# Side-chain recognition between a minibinder and a restriction endonuclease

The target was a restriction endonuclease from Bacillota, or possibly one domain of it; enzymes of this class cut DNA.

Target sequence: MDLMKTDDYDLANILHAKPGEIDIHKPFEQEIFLFETHIAGTSYIKKIDELKEQLEIDKKLTFFREPENQFDKKAIKIVLPDGTKIGYVPKNDNVVFSRLMDAGKLLFGKIEEVDELGTWLKIKINIFLQE

Starting design, a 94-residue helical minibinder: SEEEREAFKKFLLRIIKELGNEEYERKVKEAIDDEEALINALDEIYDKLENNNQKILIAGLALLALLYYKGGEKIEEAKEHIKKEVEELAKASQ

The site on the target combined strand residues (Gln30, Ile32, Phe33, Leu34, Phe35, Leu129, Glu131), helical residues (Val95, Val96, Phe97, Arg99, Leu100, Asp102, Ala103) and the loop residues Lys74 and Lys105. The binder faced it with helices 3, 4 and 5. All structures and binding effects described here were computed, not measured.

## 1. A62E and L67H

In helix 4 of the binder, Ala62 grazed the target's Val96, and Leu67 lay at the edge of its Leu34 and Phe35. With both mutated, the design was predicted to bind far more weakly, and no reliable pose emerged. Polar groups may have been costly beside this hydrophobic surface, though the two effects could not be separated.

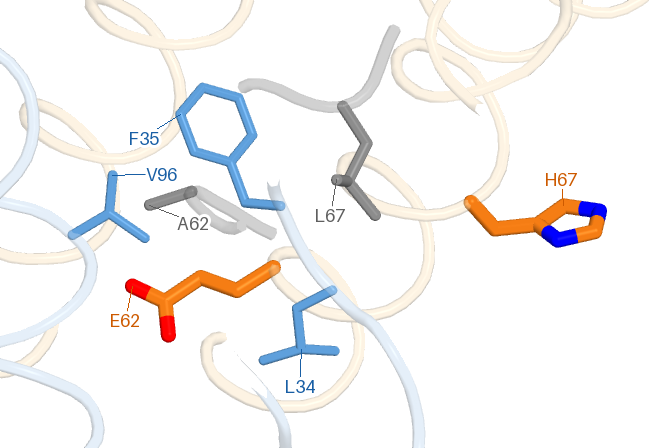
A62E and L67H laid onto the earlier pose near target Leu34, Phe35 and Val96, with old side chains gray, new ones orange and target residues blue. The close-ups each come from a single predicted structure, whose polar contacts are dashed; the discussion ignores those that don't recur across predictions.

## 2. A59K and L63F

Also in helix 4, Ala59 rested against the target's Arg99 and Leu100, while Leu63 nestled among Leu34, Val96, Phe97 and Leu100. Mutating the pair was predicted to diminish binding sharply. The complex could not be modelled with confidence. Lysine may have repelled Arg99, or the rigid phenyl ring may have crowded the patch.

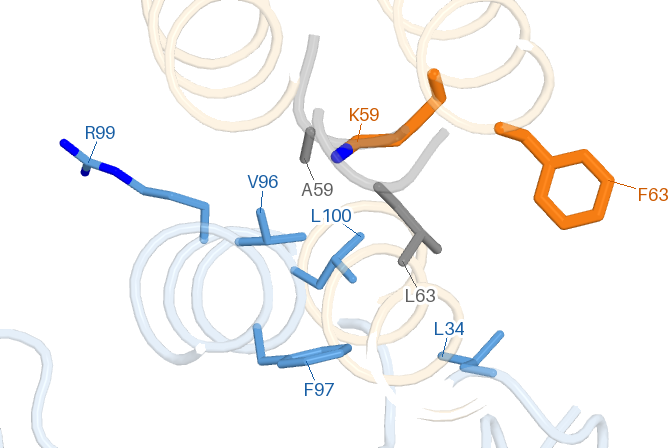
A59K and L63F laid onto the earlier pose, with target Leu34, Val96, Phe97, Arg99 and Leu100.

## 3. A78K

The binder's Ala78, in helix 5, touched Leu34 on the target's strand. The lysine variant was predicted to bind more weakly. Lys78 found no lasting partner, suggesting that a long, charged chain was a poor substitute for a methyl group against leucine.

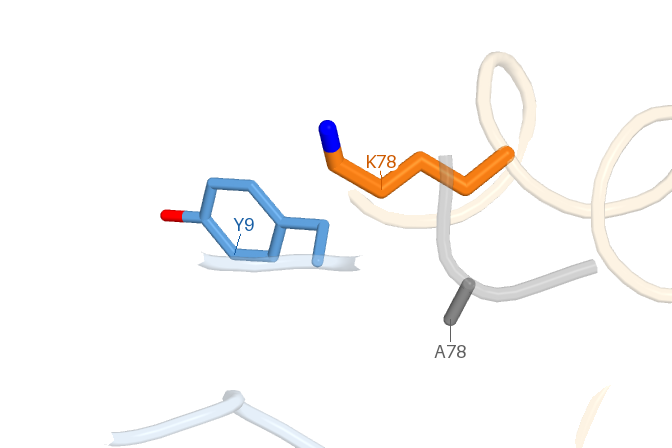
A78K, with the old binder laid onto the new pose and target Tyr9 drawn.

## 4. L66I

Leu66, in binder helix 4, lay against the target's Phe35, Val96 and Phe97. Its isomer isoleucine was predicted to diminish binding greatly.

Ile66 kept Phe35 and Val96 but missed Phe97. The binder's Leu63 also lost Leu100, and its Glu85 lost a salt bridge to Lys105, while new contacts formed with target Val96, Ala103 and Lys105. Branching nearer the backbone probably altered how the helix sat.

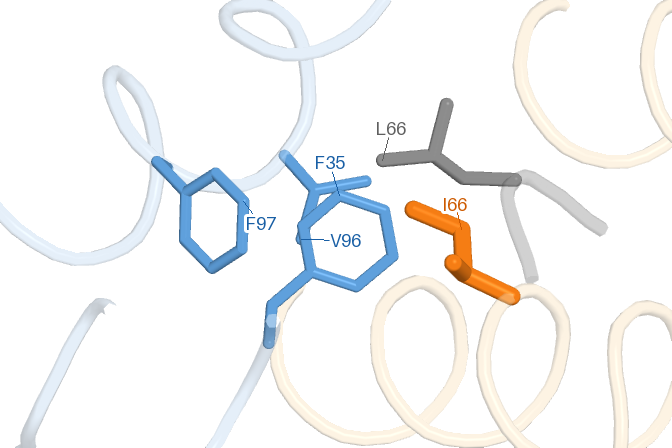
L66I with target Phe35, Val96 and Phe97.

## 5. A78M

This mutation replaced the binder's Ala78, the neighbor of target Leu34, with methionine. Much weaker binding was predicted. Met78 met the target's Ile32 instead of Leu34. Since charged and hydrophobic replacements had both fared worse, length seemed the likelier problem.

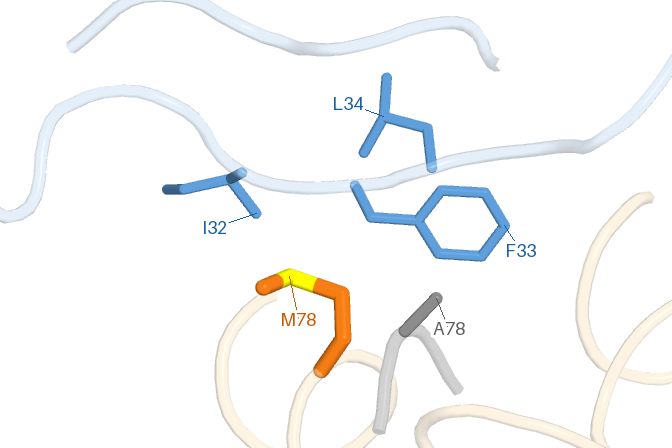
A78M with target Ile32, Phe33 and Leu34.

## 6. Y46D

In binder helix 3, Tyr46 leaned on the target's Arg99 and hydrogen-bonded to its backbone. With aspartate there, the design was predicted to bind far more weakly.

Asp46 still touched Arg99 and formed a salt bridge with it, but the backbone hydrogen bond disappeared. The binder's Lys55 now lay near Arg99, a like charge, and its Ala78 lost Leu34. The added ion pair apparently could not replace tyrosine's reach and broad ring.

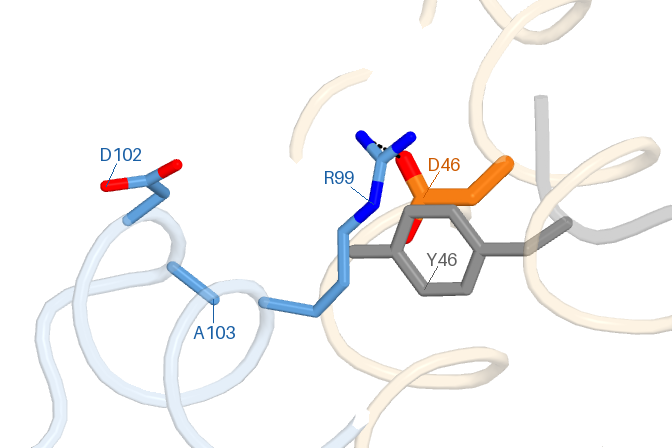
Y46D with target Arg99, Asp102 and Ala103.

## 7. D47N and E85F

The binder's Asp47, in helix 3, formed a salt bridge with target Arg99. Its Glu85, in helix 5, paired with Lys105 while lying near the like-charged Glu131. Together the mutations were predicted to diminish binding severely, leaving no dependable pose. Lost charge pairing or the bulky new ring could have been responsible.

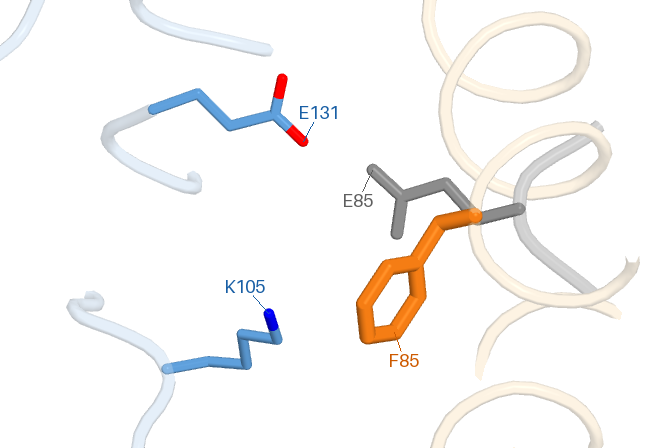
E85F with target Lys105 and Glu131.

## 8. L63I

Here the binder's Leu63 was mutated alone, amid target Leu34, Val96, Phe97 and Leu100. The variant was predicted to bind much more weakly, and its placement was uncertain. Isoleucine matches leucine in size and hydrophobicity, so the likely cause was its β-branched shape, which also suits helices less well.

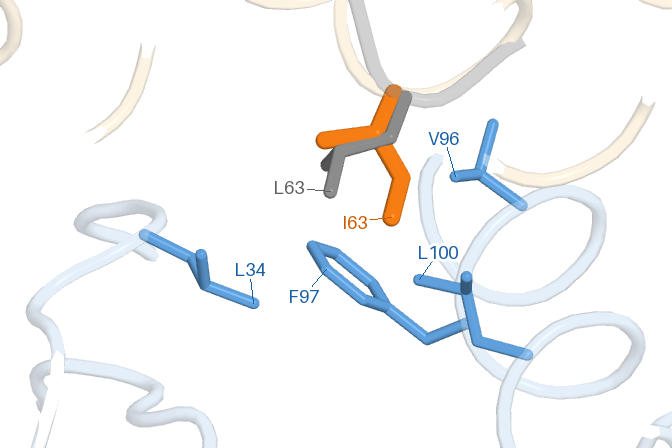
L63I laid onto the earlier pose, with target Leu34, Val96, Phe97 and Leu100.

## 9. D43E

Asp43, in binder helix 3, made salt bridges with the target's Lys74 and Arg99 and touched Val95. Lengthening it to glutamate was predicted to diminish binding markedly. No convincing pose remained. The charge was unchanged, so the extra methylene may have carried the carboxylate out of register with its partners.

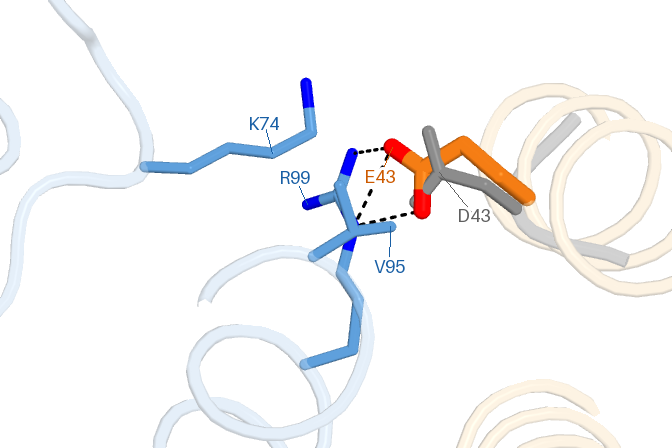
D43E with target Lys74, Val95 and Arg99.

## 10. E85A

This trial trimmed the binder's Glu85, removing both its attraction to target Lys105 and its proximity to Glu131. Predicted binding was about the same, and the starting design remained the running best.

Ala85 was modelled against the target's Leu11, Ala12 and Leu15, outside the original site, which hinted at a shifted pose. Binder Ile56 gained contact with Lys105, and binder Lys74 a hydrogen bond to Asn126. Meanwhile, binder Leu63 lost Leu100, and His81 its hydrogen bond to Glu131. Gains and losses may have cancelled.

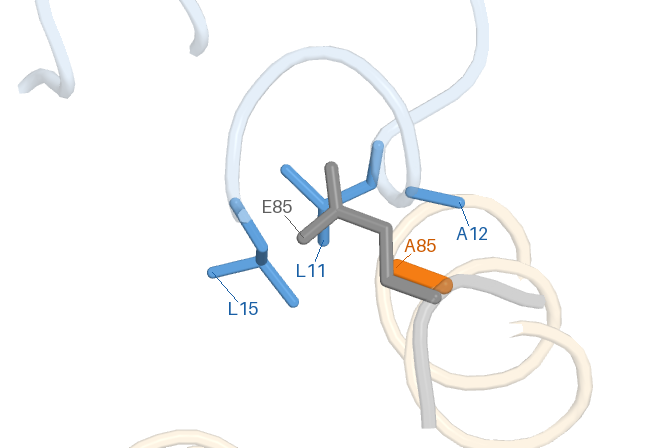
E85A, with the old binder laid onto the new pose and target Leu11, Ala12 and Leu15 drawn.

## 11. L63K

Lysine replaced the binder's Leu63 in the cluster of target Leu34, Val96, Phe97 and Leu100. The design was predicted to bind far more weakly and could not be placed reliably. Burying a charge among these nonpolar side chains would probably have cost hydration with little in return.

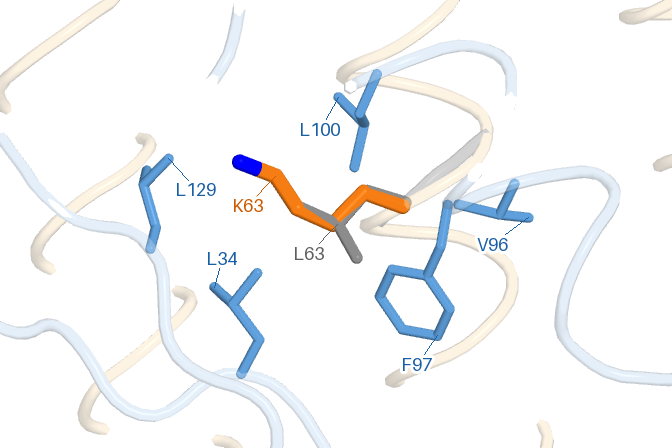
L63K laid onto the earlier pose, with target Leu34, Val96, Phe97, Leu100 and Leu129.

## 12. I58V and K74Q

The binder's Ile58, in helix 4, had no persistent target contact, while its Lys74, in helix 5, lay against target Phe33. The double mutant was predicted to bind more tightly and became the running best, carrying both mutations forward.

Val58 likewise had no regular partner, Gln74 only brushed Phe33, and binder Ala78 lost Leu34. These contacts did not explain the gain, and neither mutation could be credited alone.

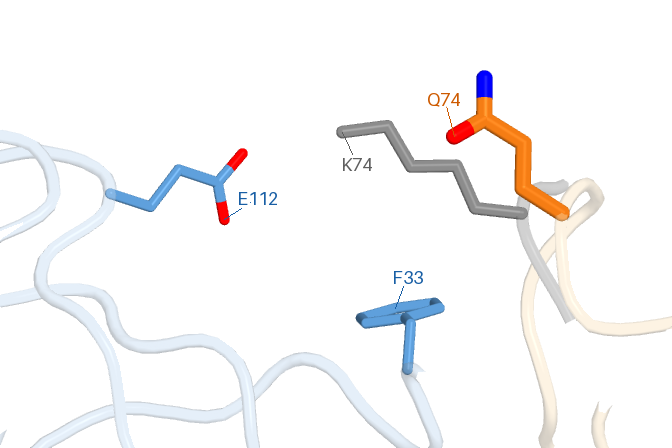
K74Q with target Phe33 and Glu112.

## 13. A59Y

In the new running best, the binder's Ala59 still sat against target Arg99 and Leu100. Tyrosine there was predicted to diminish binding drastically, and no trustworthy pose was found. The helix probably approached too closely to admit a large side chain, a reading consistent with the earlier double mutant containing A59K.

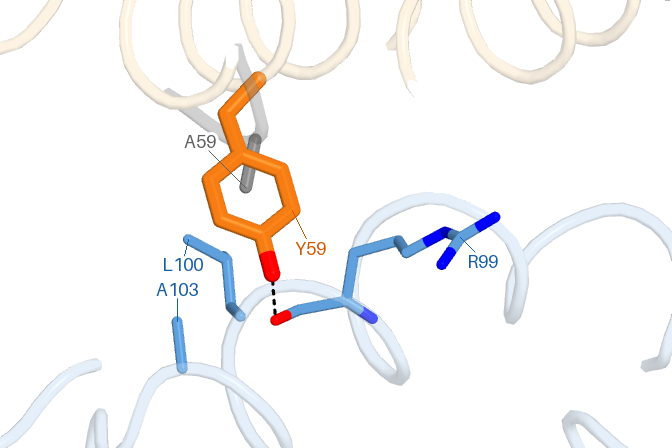
A59Y with target Arg99, Leu100 and Ala103.

## 14. I75S

Ile75, in binder helix 5, made nonpolar contact with the target's Phe33. Mutation to serine was predicted to boost binding, and this design became the running best.

Ser75 hydrogen-bonded to the backbone of target Leu34. Binder Gln74 settled against Phe33, and Ala78 regained Leu34. The smaller residue likely let the helix approach the strand while its hydroxyl satisfied an accessible backbone group.

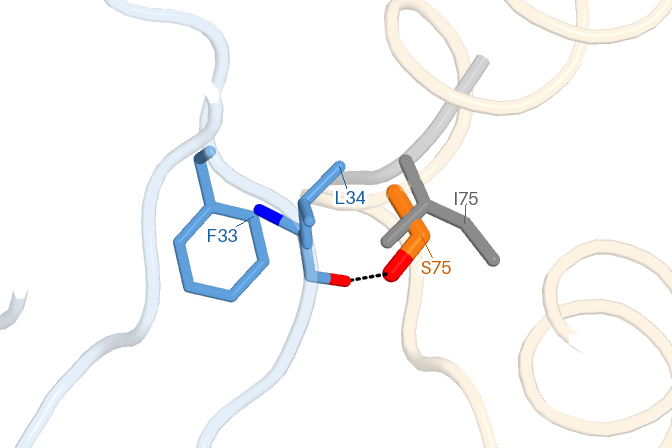
I75S with target Phe33 and Leu34.

## 15. N53K

The binder's Asn53, in helix 4, had no consistent partner on the target. Lysine left predicted binding essentially unchanged and was not kept. Lys53 found no stable contact either, as might be expected outside the interface, although binder Ile56 lost a contact it had acquired with target Ala103.

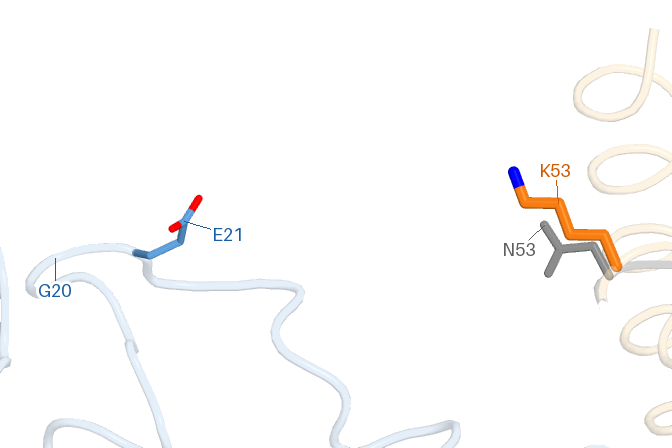
N53K with target Gly20 and Glu21.

## 16. N52Q and L63M

In binder helix 4, Asn52 skimmed the target's Ala103, and Leu63 now touched Leu34, Val96 and Leu100. The double mutant was predicted to bind about as tightly as the running best, which stayed in place.

Gln52 hydrogen-bonded to the backbone of Ala103, and Met63 reached Phe97 as well as leucine's partners. However, binder Tyr46 and Ser75 lost their hydrogen bonds to the target's backbone. Flexible, nonpolar methionine may have adapted where phenylalanine, isoleucine and lysine had not, though N52Q could have masked a cost.

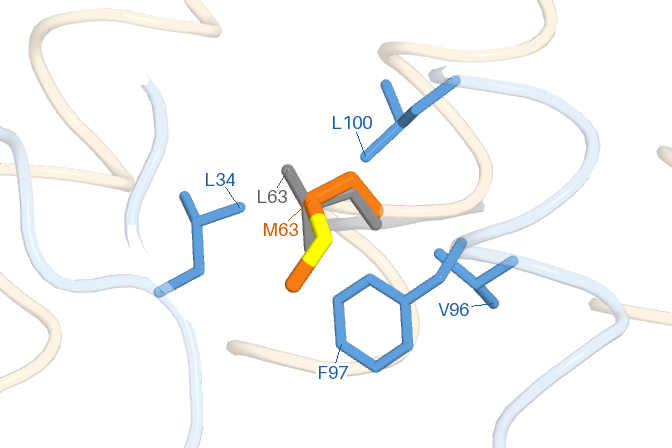
L63M with target Leu34, Val96, Phe97 and Leu100.

## The final design and what the target favored

The best design overall came from trial 14 and carried I58V, K74Q and I75S. It was predicted to bind far more tightly than the starting design, with a confidently modelled interface.

Final sequence: SEEEREAFKKFLLRIIKELGNEEYERKVKEAIDDEEALINALDEIYDKLENNNQKILVAGLALLALLYYKGGEQSEEAKEHIKKEVEELAKASQ

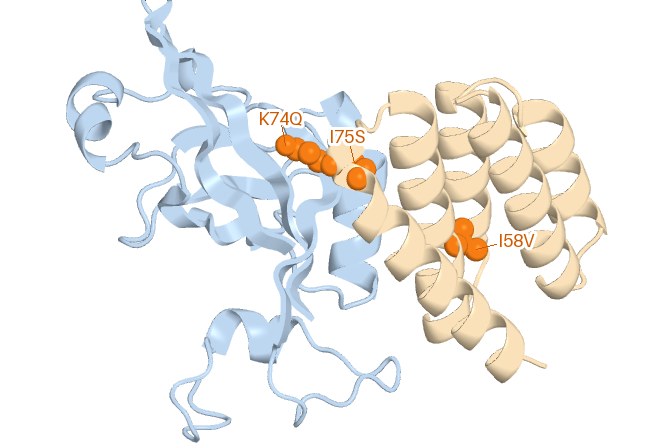
The final complex, with the target pale blue, the binder pale orange and side chains that differ from the start shown as orange spheres.

The predictions favored a closely fitted hydrophobic center. Binder Leu63 and Leu66 covered the target's Leu34, Phe35, Val96, Phe97 and Leu100, flanked by Ile39, Ile56 and Lys70. Leucine was preferred to isoleucine at both central positions; at 63, lysine was disfavored and methionine appeared tolerable alongside N52Q. Binder positions 59 and 78 favored alanine over the larger residues tried.

Around the target's Arg99, the predictions favored a short carboxylate at binder position 43 and a tyrosine at 46 able to reach the backbone. Asp47 added a salt bridge but was never tested alone. Along the target's strand, they favored a small hydroxyl at binder position 75 to bond with the Leu34 backbone, with Gln74 against Phe33 and His81 against Ile32 and Glu131. Binder positions 53 and 85 were more forgiving, accepting lysine and alanine respectively.

The changes to avoid, by these predictions, were charge in the hydrophobic center, bulk where the helices lay close to the target, and seemingly conservative swaps that altered the branching or reach of a well-fitted side chain.